The target is the nucleoid-associated protein YbaB from Mycobacteriaceae.

Target sequence: MSEVDEVLRENLSPKALGVLQTARAVQAAGAELSDAVAAVREDACSPEGDVWACADGQGFLTALMIDDAAMSRYTVEELEDVISDALVDASGRGQAAGEAVLGKLDEKIKDLDLSSLDS

Starting minibinder: DEFIRIDLPVDGQSIRPEEVRLRLRDVEDGLLLEFFVTDPDDPDRAYEIYRTGDRVRRIVAFRLPPD

Structure prediction before any mutation:
Amino acid sequence: MSEVDEVLRENLSPKALGVLQTARAVQAAGAELSDAVAAVREDACSPEGDVWACADGQGFLTALMIDDAAMSRYTVEELEDVISDALVDASGRGQAAGEAVLGKLDEKIKDLDLSSLDS
Amino acid sequence: DEFIRIDLPVDGQSIRPEEVRLRLRDVEDGLLLEFFVTDPDDPDRAYEIYRTGDRVRRIVAFRLPPD
Repeated sequence: MSEVDEVLRENLSPKALGVLQTARAVQAAGAELSDAVAAVREDACSPEGDVWACADGQGFLTALMIDDAAMSRYTVEELEDVISDALVDASGRGQAAGEAVLGKLDEKIKDLDLSSLDS
Repeated sequence: DEFIRIDLPVDGQSIRPEEVRLRLRDVEDGLLLEFFVTDPDDPDRAYEIYRTGDRVRRIVAFRLPPD
């Protein structure tokens, strides 16, 4: 198929070829974006260091670690709050890192010639 | 001290902490974490299923490994 694609590209008008090339570059940037955001890992620790949480670039939780001693240190209700705070903190950090990734890839997309994508 | 580790997602369900409630139970096998979405009419209801745009609420439960 790549050889057939090259023949078709050679027969397209310059404007149609420019639109195709730009559309493929945008699609590739979008895939790179999705992969980079999904690869983000950010963590947060509770103030006492007894709860640790990790989240990805969309803020989805990937891991939680709890010191066994925490069950003796806190009431159940206190431990729920400590865990919830760490999870929220990790999720917020993950989302912020994911947004930073979006900003970097947006700059790469702006380097592409998007004038060919008149829809 | 040992750390109890919980890997997520469970059963392919992705969780953001602001979209769910957290509950802990001290059970014989260790600490049980529950992430759940409450039904306004029955807060103890355990699942959510999409049908023709409808959504049934889900409770997601984890069991920690034994020490």

All structures and binding effects described here are model predictions, and experiments might show something different.

## Trial 1: E2N, Y47R and P66R

With E2N, Y47R and P66R together, the binder ranked higher than the starting design and became the parent. Asn2 kept the backbone hydrogen bond that Glu2 had made with the target's Asp68, while shedding a negative charge near that acidic residue. Arg66, in a loop, brushed the target's Met71 and Val76, and helix position 47 made no steady contact before or after. Nearby, the binder's Leu64 gained packing against Met71, although its Leu24 lost the target's Ile83. A less negative binder may suit this acidic target, but no single change could be credited.

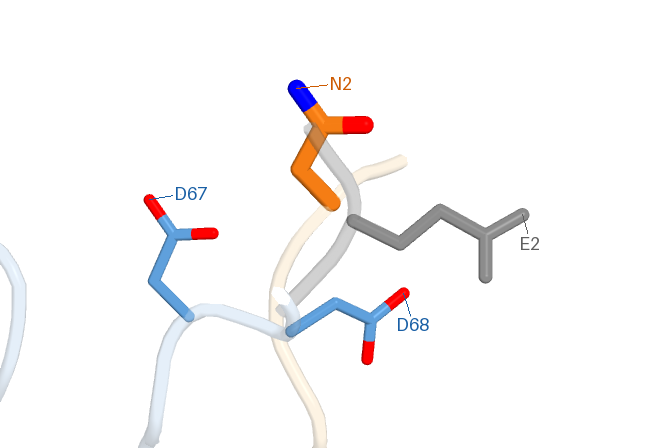
E2N beside the target's Asp67 and Asp68, with the old side chain gray, the new one orange and target residues blue. Each close-up shows one of several predicted models, with close polar atoms joined by dashes; only those that persist from model to model count as bonds in the text.

## Trial 2: P43R

P43R gave a better predicted binder and was carried forward. Neither proline nor arginine at this helix position touched the target steadily, and the only new contact put the binder's Asp67 near the target's Asp68, a pairing of like charges. The contacts therefore did not explain the gain. A steadier helix or a more favorable overall charge might have contributed.

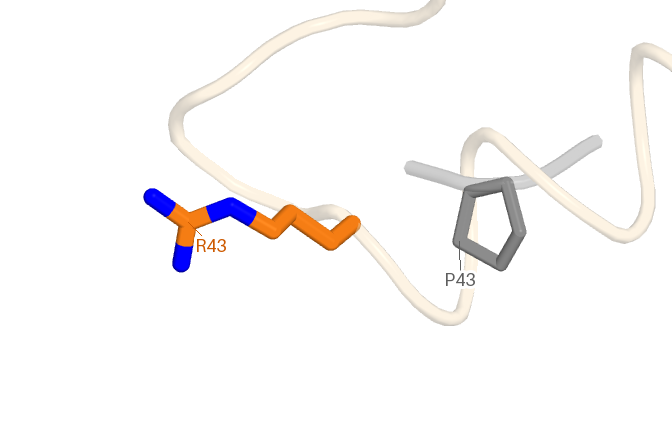
P43R, with the old binder laid onto the new pose and no target residue close enough to draw.

## Trial 3: I49A

The ranking was about the same after I49A, so the parent stayed. This helix position had no steady target contact with either side chain, which probably explains why trimming it mattered so little.

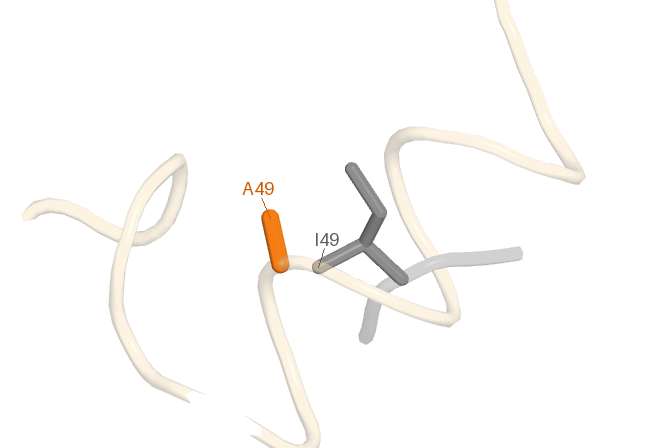
I49A, with no target residue close enough to draw.

## Trial 4: D1S and F3W

Combining D1S and F3W produced a design that ranked higher and took over as the parent. At the binder's N-terminus, Asp1 had sat close to the target's Asp67, and serine replaced that likely repulsion with a hydrogen bond. In the first strand, Trp3 kept phenylalanine's packing against the target's Met65, Ile66 and Asp67, and its larger ring also reached Asp50. Both changes made chemical sense, though neither was tested alone.

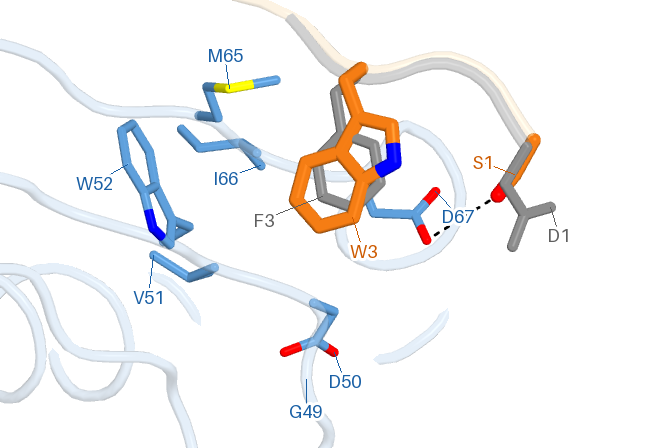
F3W and D1S with target residues including Asp50, Met65, Ile66 and Asp67.

## Trial 5: L31E and D67E

The pair L31E and D67E ranked far lower than the parent. Leu31, in the binder's third strand, had packed against the target's Met71, whereas glutamate made no steady contact. Further away, the binder's Ile15 lost its packing on Leu61, and its Glu18 lost a hydrogen bond to Gln95. D67E removed the like-charge contact with the target's Asp68, so the likelier culprit was the charge placed at hydrophobic position 31.

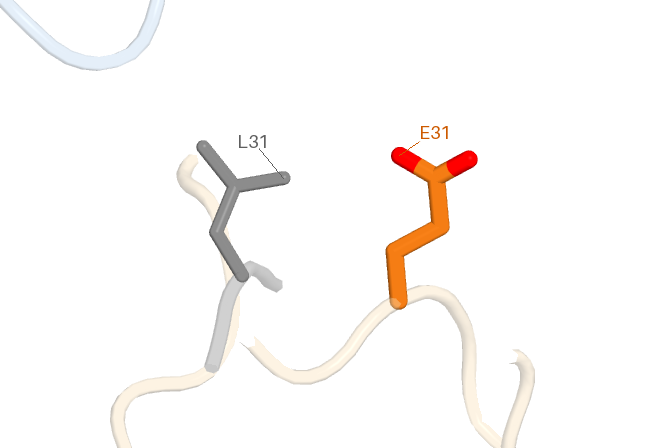
L31E, with the old binder laid onto the new pose and no target residue close enough to draw.

## Trial 6: I15L, L22P and D26E

I15L, L22P and D26E made a far poorer predicted binder. In the loop, Leu15 kept the backbone hydrogen bond to the target's Leu61 but lost isoleucine's packing there. In the second strand, Pro22 touched the target's Ile83 and Ser84 instead of Glu80, while Glu26 packed against Val76 and the binder's Leu24 lost that contact. Proline lacks a backbone NH and fits strands badly, so it may have distorted this one, but the effects could not be separated.

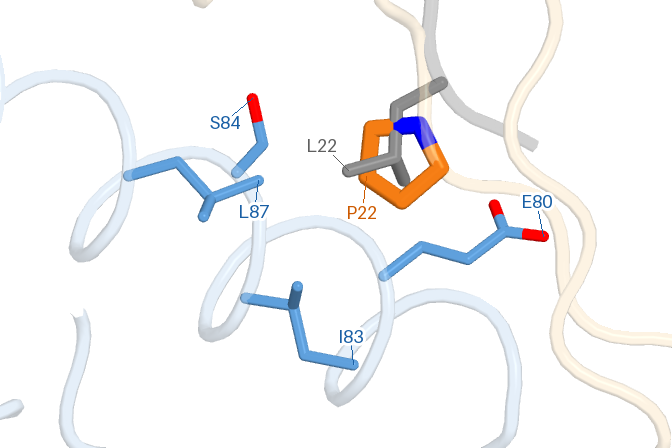
L22P with the target's Glu80, Ile83, Ser84 and Leu87.

## Trial 7: S14A and D26E

Pairing S14A with D26E left the ranking essentially unchanged, and the parent was retained. In the binder's loop, Ala14 packed against the target's Phe60 as serine had. The longer Glu26 turned a glancing contact with the target's Val76 into packing, with no evident benefit.

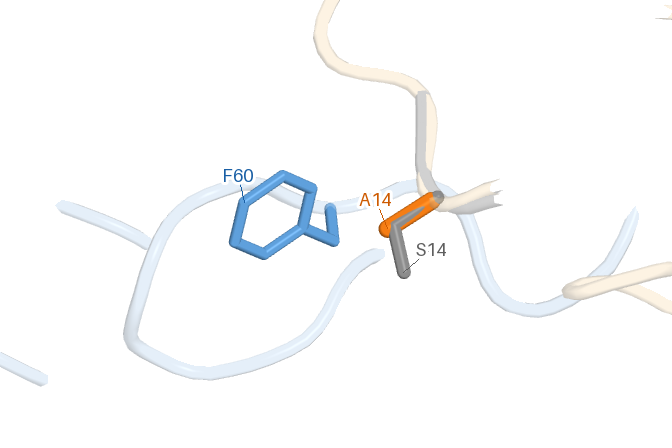
S14A beside the target's Phe60.

## Trial 8: L8A and L22P

When L8A was combined with L22P, the design ranked far lower. Ala8, in the first strand, kept the backbone hydrogen bond to the target's Thr62 and contact with Leu61, but no longer packed against Thr62. Pro22 touched the target's Glu80, Ile83 and Ser84, yet the binder's Pro17 lost Leu61 and its Leu24 lost Val76. New salt bridges from the binder's Arg21 and Arg47 to Asp81 apparently could not make up for the disturbed packing.

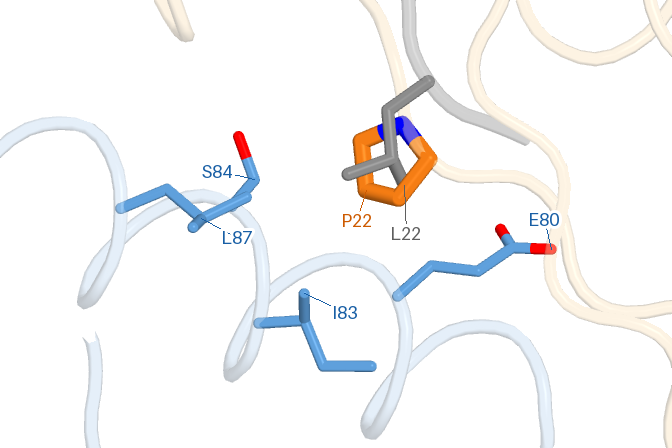
L22P with the target's Glu80, Ile83, Ser84 and Leu87.

## Trial 9: I15L

On its own, I15L was a poorer predicted binder than the parent. The backbone hydrogen bond to the target's Leu61 survived, but the packing against it disappeared. The two side chains are equally large and similarly hydrophobic, so shape seems to matter here, with isoleucine's branch near the backbone fitting better. This drop was smaller than in trial 6, suggesting that another change had added to that one.

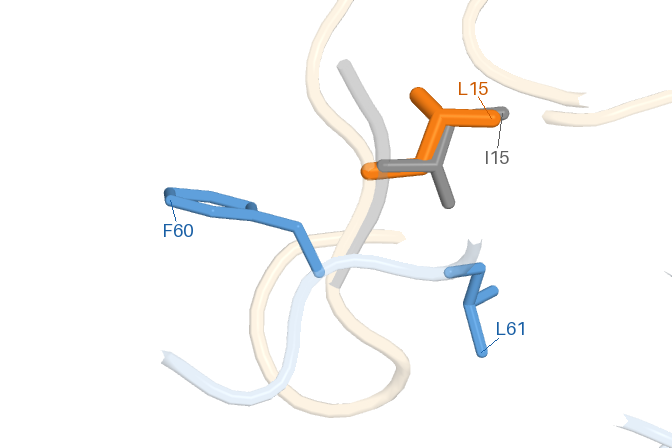
I15L with the target's Phe60 and Leu61.

## Trial 10: L8A, P9E and L22P

A variant carrying L8A, P9E and L22P ranked far below the parent. Pro9, in a loop, had only grazed the target's Leu61, while Glu9 formed a salt bridge with the target's Arg41. However, Ala8 again gave up packing on Thr62, and Pro22 traded Glu80 for Ser84. The added charge pair did not rescue the combination from trial 8.

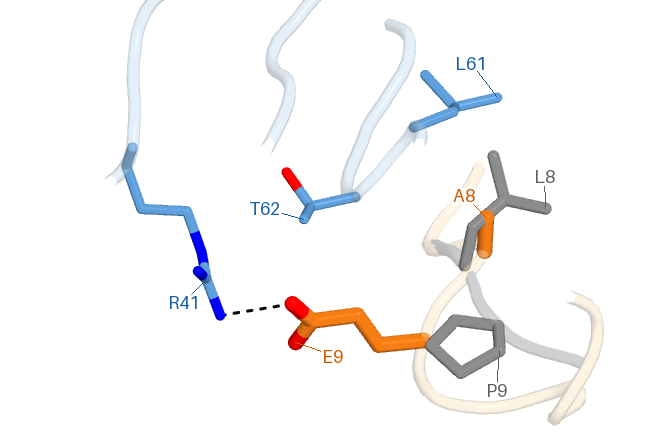
L8A and P9E with the target's Arg41, Leu61 and Thr62.

## Trial 11: S14A

S14A alone ranked level with the parent and was not kept. Packing against the target's Phe60 persisted, so the serine hydroxyl appeared dispensable. Read alongside trial 7, this suggested that D26E was also roughly neutral.

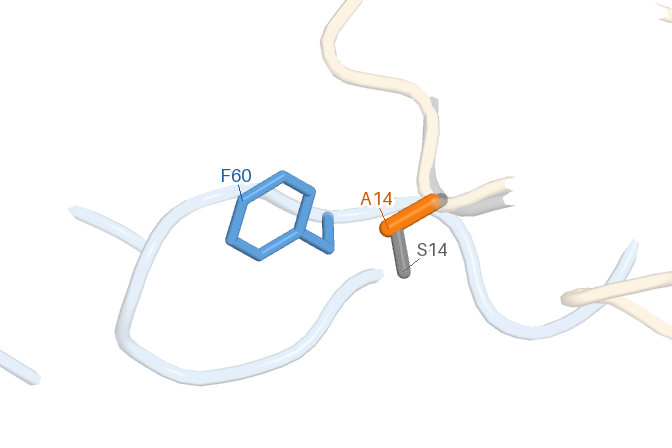
S14A beside the target's Phe60.

## Trial 12: L24Q

The single change L24Q yielded a far poorer predicted binder. From the second strand, Leu24 had packed against Val76, Leu79 and Glu80 on a target helix, and glutamine kept only Val76. The binder's Leu22 picked up Leu79, but its loop lost packing on Gly59 and Leu61 and the hydrogen bond to Gln95. A polar amide probably suited this hydrophobic patch badly enough to shift the wider interface.

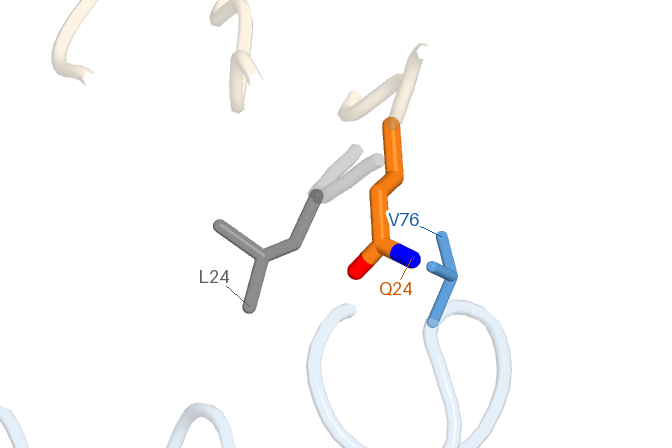
L24Q near the target's Val76, with the old binder laid onto the new pose.

## Trial 13: E18Q, L24Q and L33S

Together, E18Q, L24Q and L33S ranked far lower, and the binder could not be placed reliably on the target. In the parent, Glu18 had hydrogen-bonded to the target's Gln95, and Leu33, in the third strand, had lightly touched the target's Leu64. With no trustworthy new contacts, little could be said about either position, especially since L24Q had caused a large drop by itself.

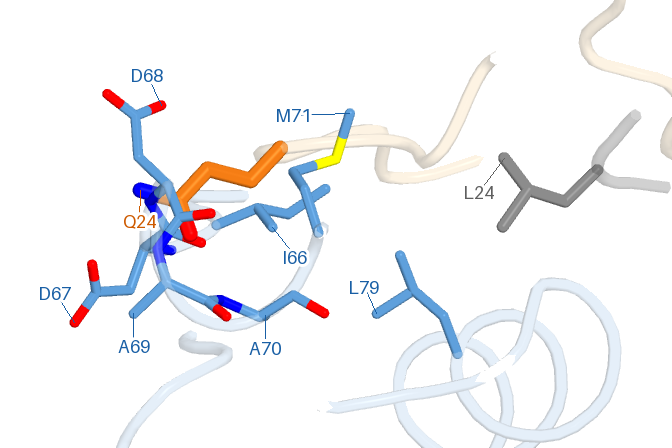
L24Q, with the variant laid onto the earlier design's pose, near target residues including Ile66, Met71 and Leu79.

## Trial 14: L8A and P9E

L8A with P9E was a far poorer predicted binder than the parent. Glu9 formed the salt bridge to the target's Arg41 and packed against Thr62, which Ala8 held only through its backbone. The binder's Arg16 also lost Gly59, and its Leu24 lost Val76. This large drop did not need L22P. Losing leucine's bulk is a plausible cause, although losing the rigidity of Pro9 could also have mattered.

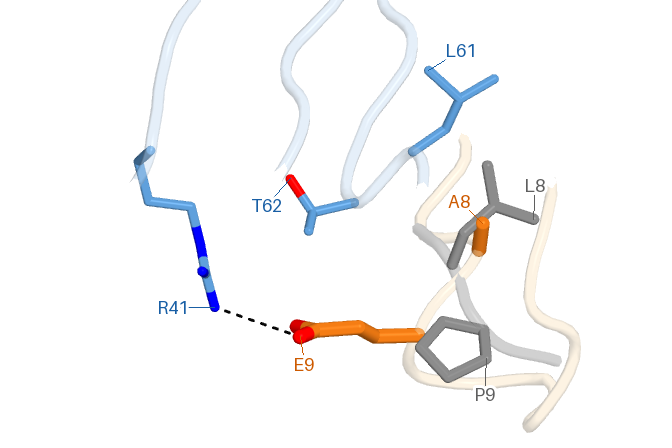
L8A and P9E with the target's Arg41, Leu61 and Thr62.

## Trial 15: E19D

E19D ranked about the same as the parent, which stayed in place. Glu19, in the binder's loop, had only skimmed the target's Phe60, and the shorter aspartate made no steady contact. That marginal touch seemed to contribute little.

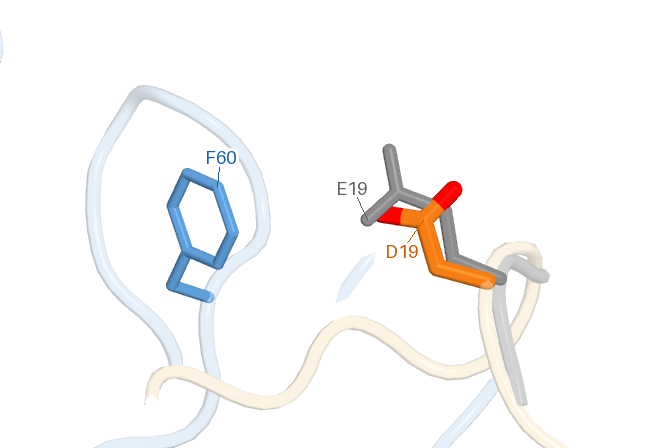
E19D near the target's Phe60.

## Trial 16: R5V and L22P

With R5V and L22P, the binder ranked far lower. Val5, in the first strand, packed against the target's Met65 as arginine had, though without the positive charge. Pro22 again moved from the target's Glu80 to Ile83 and Ser84, and the binder's Leu24 lost Val76. Every design containing L22P ranked far lower and lost that contact, which points to the proline, although it was never tested alone.

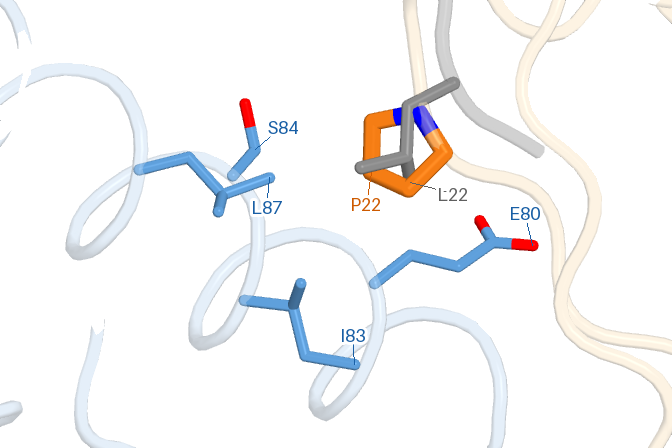
L22P with the target's Glu80, Ile83, Ser84 and Leu87.

## What the predictions favor

The best design came from trial 4 and carried D1S, E2N, F3W, P43R, Y47R and P66R. It ranked far higher than the start, and its interface was predicted with confidence.

Best design: SNWIRIDLPVDGQSIRPEEVRLRLRDVEDGLLLEFFVTDPDDRDRAREIYRTGDRVRRIVAFRLPRD

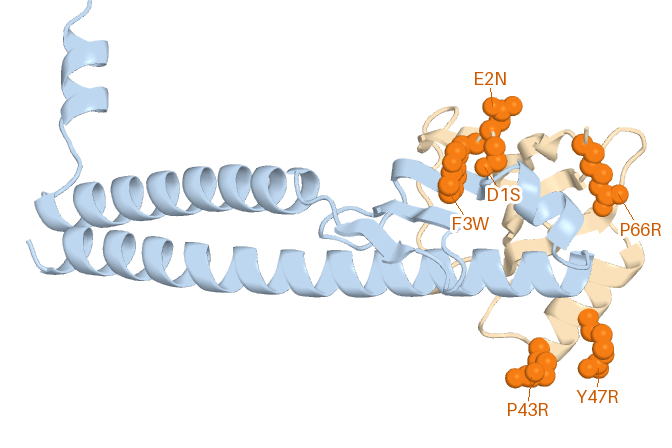
The whole final complex, with the target pale blue, the binder pale orange and side chains that differ from the start as orange spheres.

The predictions favor a binder that pairs with the target's exposed strand, using backbone hydrogen bonds from positions 2, 4, 6, 8 and 15 to the target's Asp68, Ile66, Leu64, Thr62 and Leu61. Near the target's Asp67 and Asp68, the preferred combination was neutral polar residues at binder positions 1 and 2 with a large aromatic ring at 3.

Hydrophobic packing appears to carry the rest. The clearest preferences were for isoleucine at 15 against the target's Leu61 and leucine at 24 against its Val76 and Leu79. The binder's Leu8, Leu22 and Leu31 also look worth keeping, on evidence from combined changes, while its Pro17 and Phe35 packed on Leu87 but were never varied. Positions 14, 19, 26 and 49 tolerated the changes tried, and arginine helped at 43 without a direct contact.

The predictions argue against polar side chains at 24 and probably 31, proline in the second strand, and giving up hydrophobic packing even when a new salt bridge comes with it.